User: What surface does this nanobody cover on its target, oxidized purine nucleoside triphosphate hydrolase?

Target: MKKILTLLIIQKEDKILLGLKKHGFGMGKWNGFGGKVNKGETIEDAAQRELLEESGLVVQSMEKIGVLNFVWQGNPEIWEVNIFKAHEFIGQPQETEEMRPRWFLLKDIPFEAMWPDDKHWLPLFLENKKFKGIFLFNQSNVIESYNLYES

Starting nanobody: QVQLVESGGGLVQAGGSLRLACIASGRTDSISIMAWFRQAPGKEREFVAAIRWIGGKTYYGESVKGRFTISRDNAKNTVYLQMNRLKPEDTAVYFCAAVVSLSSDSGSYVFEVFWGQGTQVTVSS

The two are predicted to dock like this:
């Protein structure tokens, strides 16, 4: 019924690190690093693992900054995405099978090449404001309605 | 509180193989991931391979995928890196790392990354 996922974005100074999704759901879009929480994993361990798997980086600290629920019309499954921010990392961003990392200046964030919800919550994220929300998508991945609030 | 000791480095000809070992001691029950990173002279440290402590799933950097294999022996608290078909560009100091999840509250999560002292791998042409 409910799928638990992670999304981690590294923000360093006036830049954020995003990855171009190379395959599958969301292919061709820039996103943070994340995925499904595996059996026997905490949410925070999954966030770290996905970052390592998709970018070659590890972090020593992260903050849970938001929780977003996504629902698609005609699908009873709810996707709960736990959103994390980190500022420091170890390693060098490397292209992987799943993702091609790239730094973006905050003024150059490629919203037109990202999921349409990002432009609504990312400003809160960048200001270190904690948030919760729900986004309803139609079957063409267009937002039908949403509710987003600071928490 | 986690100590890591690497071994198995050395000089090998291109096309050859080496097997690195990393022995973990201390508070190993809190490890979430064991990993290998490497650092060539004048370069920054880069990810090589990792293994989840629970479940044992493995992950590889793109440049080593298909050539290197990470594995573990939990009874000995040891992680291995089998390196096959070595190339001169694999020359580096190889570091074992242990990622430990620390308890946190208020949505702030802290990890500690413990490092070994490194073992030199040199691949001659």

Advisor: It covers a largely acidic helix, target Glu44 to Glu53, the neighbouring stretch from Gln60 to Lys64, and nearby loops. The binder's CDR3 pairs with that stretch through backbone hydrogen bonds, CDR1 and CDR2 meet the helix, and framework residues reach the loops. Numbering is sequential along each chain rather than by an antibody scheme. All structures and outcomes here are computed predictions about the interface, not measurements.

User: With this nanobody as the template, what happens on editing serine 101 to lysine and tyrosine 109 to tryptophan?

Advisor: Predicted binding is weaker. Lys101 replaces a hydrogen bond to target Asp45 with salt bridges to Glu44 and Asp45. Trp109 keeps the backbone bond to target Met62 but loses Phe84. Either edit could be responsible.

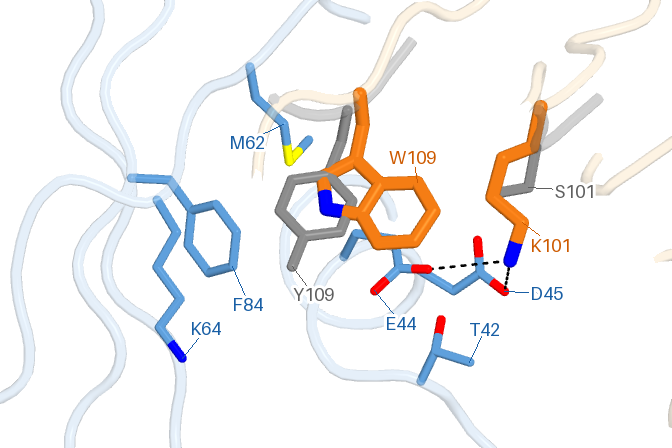
Binder tyrosine 109 to tryptophan and serine 101 to lysine, old side chains gray and new orange, with target Glu44, Asp45, Met62 and Phe84 in blue. Each close-up shows one of several predicted models, with close polar atoms joined by dashes; the description keeps to bonds found in a majority of the models.

User: What about serine 32 to histidine with phenylalanine 111 to tyrosine?

Advisor: This design underperforms in silico. His32 gains contact with target Glu41 and Asp45, while Tyr111 adds hydrogen bonds to target Glu44 and Asp45. Burying polar groups may cost more than those bonds repay.

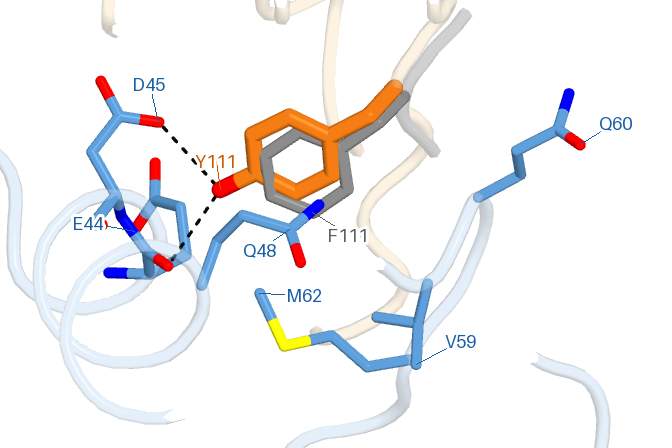
Binder phenylalanine 111 to tyrosine, with target Glu44, Asp45, Gln48 and Met62.

User: And tyrosine 59 to aspartate with tyrosine 109 to isoleucine?

Advisor: It is inferior by the score. Ile109 preserves the tyrosine's contacts, but Asp59 loses target Arg49 and sits near Glu53. Repulsion between the two acids is a plausible cause.

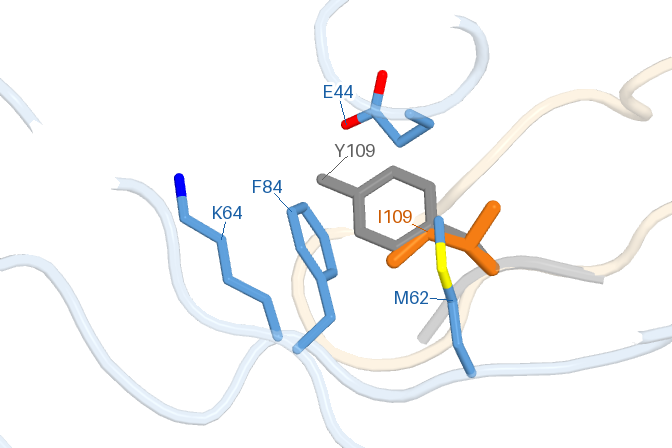
Binder tyrosine 109 to isoleucine, with target Glu44, Met62 and Phe84.

User: How about isoleucine 54 to arginine, serine 108 to arginine, tyrosine 109 to histidine and valine 110 to threonine?

Advisor: Predicted binding is stronger, and all four edits enter the template. Arg54 has no stable partner, Arg108 grazes target Ser61 to Glu63, and Thr110 stays as peripheral as valine. His109 keeps target Glu44 and the Met62 backbone bond, but no longer rests against Met62 or Phe84. The contacts do not explain the gain, though added positive charge may suit this acidic surface.

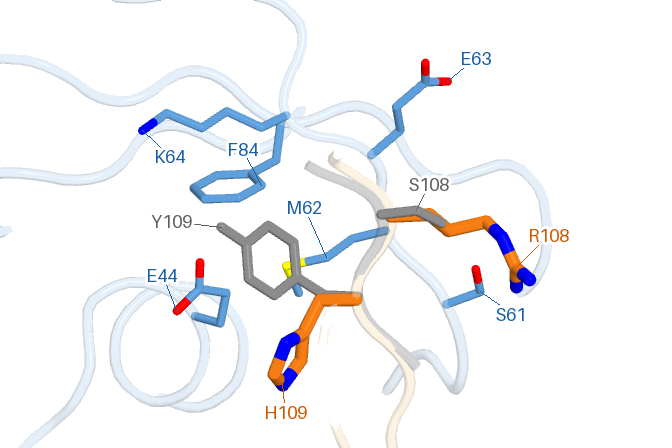
Binder tyrosine 109 to histidine and serine 108 to arginine, with target Glu44, Ser61, Met62 and Glu63.

User: What follows from alanine 50 to lysine, arginine 52 to tyrosine, tyrosine 59 to aspartate and valine 99 to threonine?

Advisor: The design is far less likely to bind, by the model. Lys50 forms a salt bridge with target Glu53, and Tyr52 removes a positive charge beside target Arg49. However, Asp59 again faces target Glu53, and Thr99 loses valine's contact with target Gln48, which may outweigh those gains.

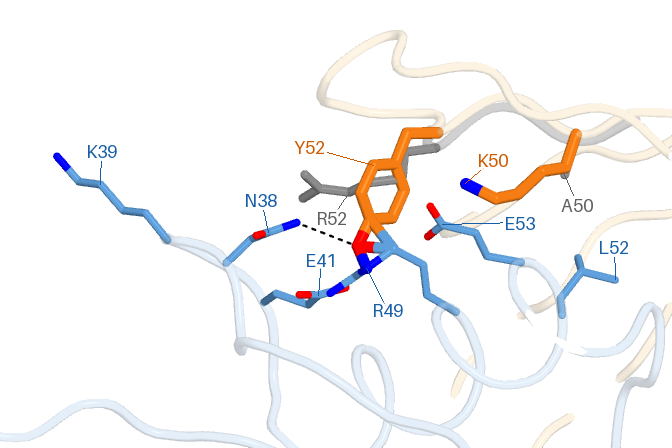
Binder arginine 52 to tyrosine and alanine 50 to lysine, with target Glu41, Arg49, Leu52 and Glu53.

User: Glycine 107 to glutamate with phenylalanine 111 to valine?

Advisor: These are predicted to diminish binding sharply. The Phe111 ring nestles among target Glu44, Gln48, Gln60 and Met62, whereas valine keeps only the backbone bond to Gln60. Glu107 gains a salt bridge to target Lys130, but loses the Lys64 backbone bond and approaches the like-charged Glu63.

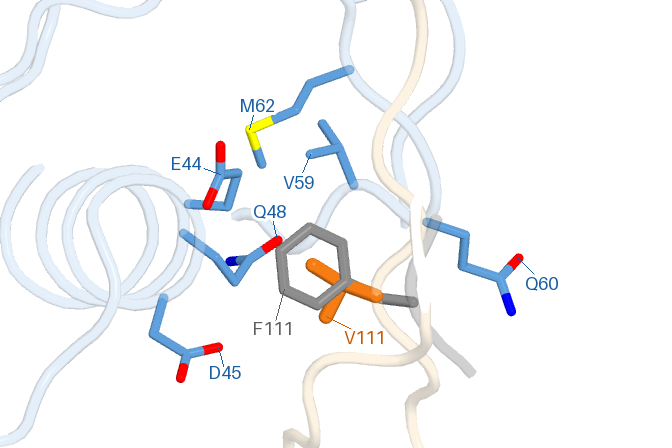
Binder phenylalanine 111 to valine, with target Glu44, Gln48, Gln60 and Met62.

User: What of serine 32 to arginine and alanine 35 to glycine?

Advisor: Predicted binding is about the same, so the template stays. Arg32 turns a glancing contact with target Asp45 into a salt bridge, while Gly35 gives up a faint touch on target Leu52.

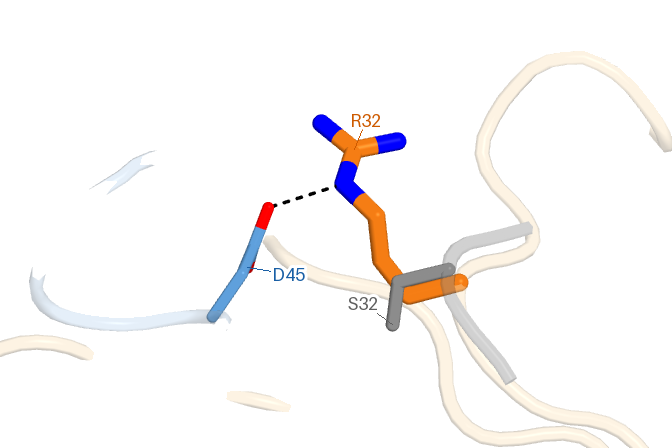
Binder serine 32 to arginine, with target Asp45.

User: And isoleucine 33 to leucine with arginine 54 to lysine?

Advisor: The design is roughly level by the score, and neither edit is kept. Leu33 holds target Arg49 but loses Leu52, and Lys54 only skims target Gly40. This edge seems to tolerate conservative swaps.

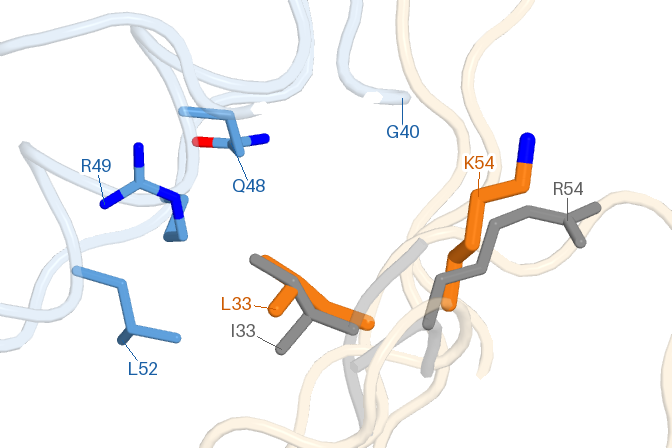
Binder isoleucine 33 to leucine and arginine 54 to lysine, with target Gly40, Arg49 and Leu52.

User: How do valine 99 to alanine and glycine 107 to leucine fare?

Advisor: The pair underperforms in silico. Ala99 still meets target Gln48, and Leu107 keeps the backbone bond to target Lys64. Elsewhere CDR3 gains contacts while binder Phe37 loses target Val58, so no clear cause emerges.

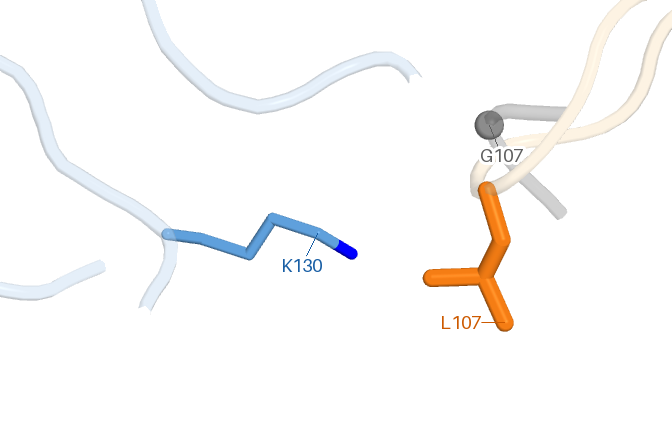
Binder glycine 107 to leucine, with target Lys130.

User: Serine 101 to lysine with serine 106 to proline?

Advisor: Predicted binding is much weaker. Lys101 again forms salt bridges with target Glu44 and Asp45, and Pro106 loses a slight contact with target Lys130. Both designs with Lys101 fall behind, suggesting that a long side chain fits poorly despite its charge, though proline may also strain the loop.

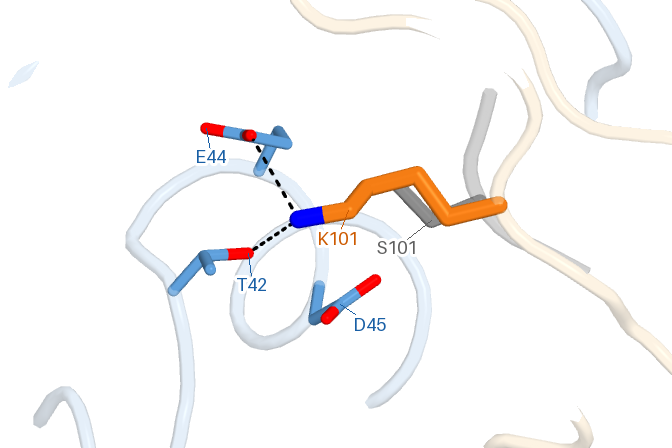
Binder serine 101 to lysine, with target Thr42, Glu44 and Asp45.

User: What about serine 104 to tyrosine and threonine 110 to valine?

Advisor: By the model, this design is less likely to bind. Tyr104 loses serine's light touch on target Glu44, and Val110 brushes target Gln60 and Ser61 just as threonine does. Such small changes leave the result unexplained.

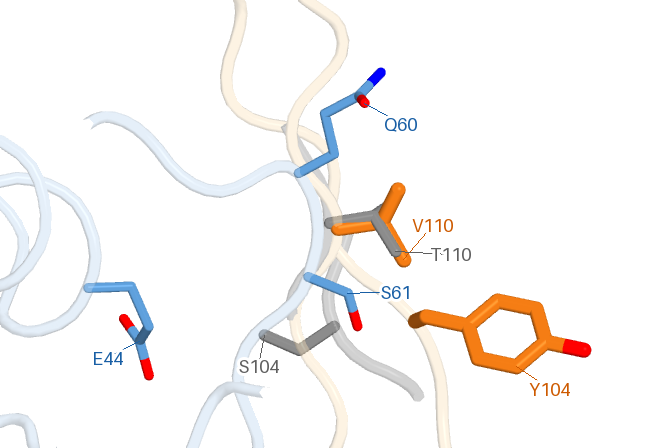
Binder threonine 110 to valine and serine 104 to tyrosine, with target Glu44, Gln60 and Ser61.

User: And glycine 107 to arginine with phenylalanine 111 to leucine?

Advisor: It is far inferior by the score. Arg107 loses the backbone bond to target Lys64. Leu111 keeps its own backbone bond but lies against only target Gln48 and Met62. As in the Val111 design, losing the ring coincides with losing strand pairing at 107, so the two effects cannot be separated.

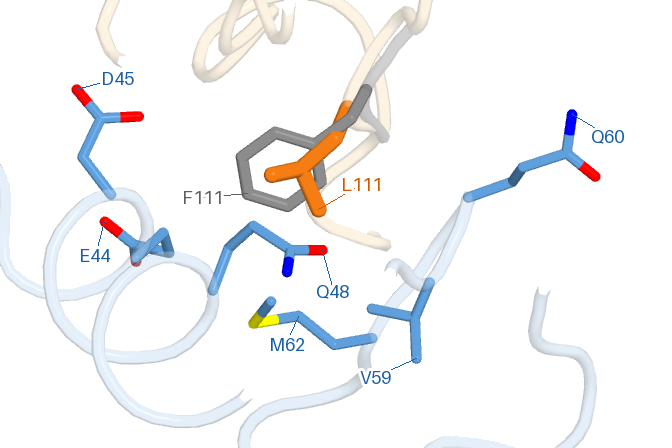
Binder phenylalanine 111 to leucine, with target Glu44, Gln48, Gln60 and Met62.

User: What happens with arginine 52 to lysine, valine 99 to threonine, serine 104 to lysine and glycine 107 to asparagine?

Advisor: Together they are predicted to diminish binding. Lys52 gains a salt bridge to target Glu41 while staying near Arg49, and Asn107 preserves the backbone bond. Thr99 loses target Gln48, Lys104 finds no partner, and binder Ser101 loses its hydrogen bond to target Asp45. These losses along the helix may account for the drop.

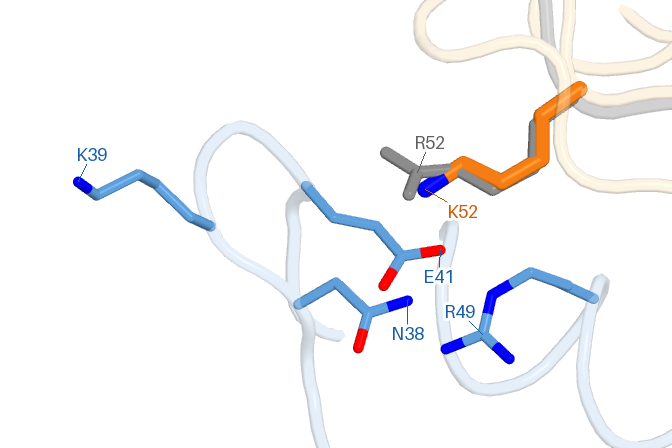
Binder arginine 52 to lysine, with target Glu41 and Arg49.

User: How about tyrosine 59 to lysine with glycine 107 to asparagine?

Advisor: This design outperforms the template in silico and replaces it. Lys59 gives up target Arg49, stays against Glu53 and forms a salt bridge with Glu98. Asn107 keeps the backbone bond to target Lys64 and adds a hydrogen bond to Lys130. Binder Arg52 also pairs with target Glu53. Lysine plausibly suits this acidic patch, but neither edit is tested alone.

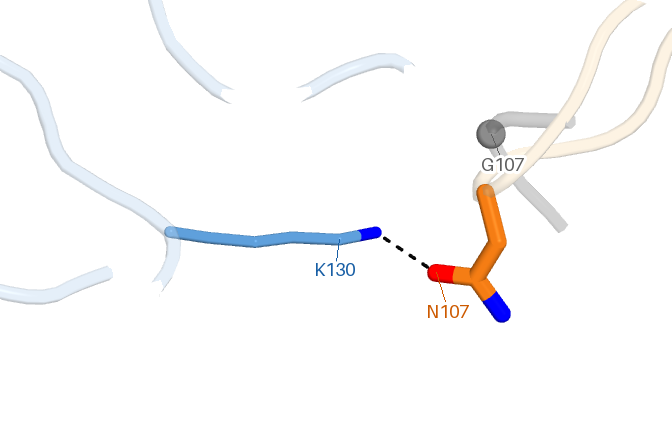
Binder glycine 107 to asparagine, with target Lys130.

User: Serine 32 to asparagine with histidine 109 to tryptophan?

Advisor: Predicted binding is weaker. Asn32 adds a hydrogen bond to the backbone of target Asp45, while Trp109 adds one to target Glu44 and reaches Lys64 and Phe84. The extra contacts do not explain the decline, although the other Trp109 design also falls behind.

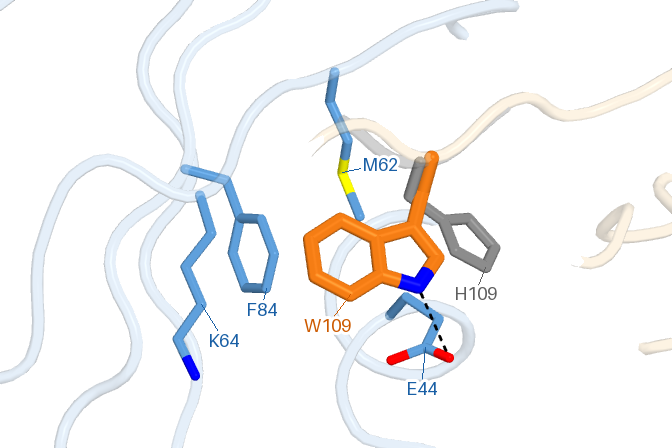
Binder histidine 109 to tryptophan, with target Glu44, Met62, Lys64 and Phe84.

User: Which design is best overall?

Advisor: The template carrying Arg54, Lys59, Asn107, Arg108, His109 and Thr110. It is far superior to the start by the score, and its interface is predicted with confidence.

Final sequence: QVQLVESGGGLVQAGGSLRLACIASGRTDSISIMAWFRQAPGKEREFVAAIRWRGGKTKYGESVKGRFTISRDNAKNTVYLQMNRLKPEDTAVYFCAAVVSLSSDSNRHTFEVFWGQGTQVTVSS

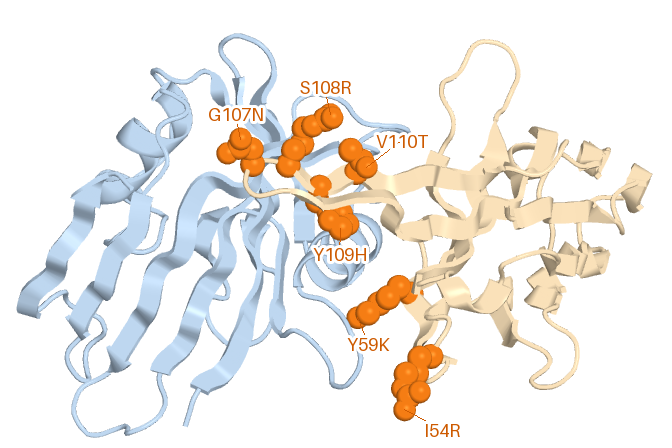
The final complex, target pale blue and binder pale orange, with side chains that differ from the start as orange spheres.

User: What does this target want from a binder?

Advisor: The predictions favor a CDR3 whose backbone at 107, 109 and 111 pairs with target Lys64, Met62 and Gln60. They favor phenylalanine at 111, between helix and strand, histidine at 109, and asparagine or glycine at 107. Against the helix, they favor small, polar Ser101 at target Asp45 and nonpolar Val99 at target Gln48, with positive Lys59 near target Glu53 and Glu98. In the framework, aromatic Phe47 and Trp115 cover target Leu52 and Ile90, and binder Lys65 pairs with target Glu97, though no edit probes these.

The predictions disfavor designs with aspartate at 59, threonine at 99, lysine at 101, a charged residue at 107, tryptophan at 109, or valine, leucine or tyrosine at 111. Because the edits come in groups, each preference is an inference. Extra salt bridges and hydrogen bonds do not reliably boost predicted binding, so the existing backbone pairing and close fit deserve priority.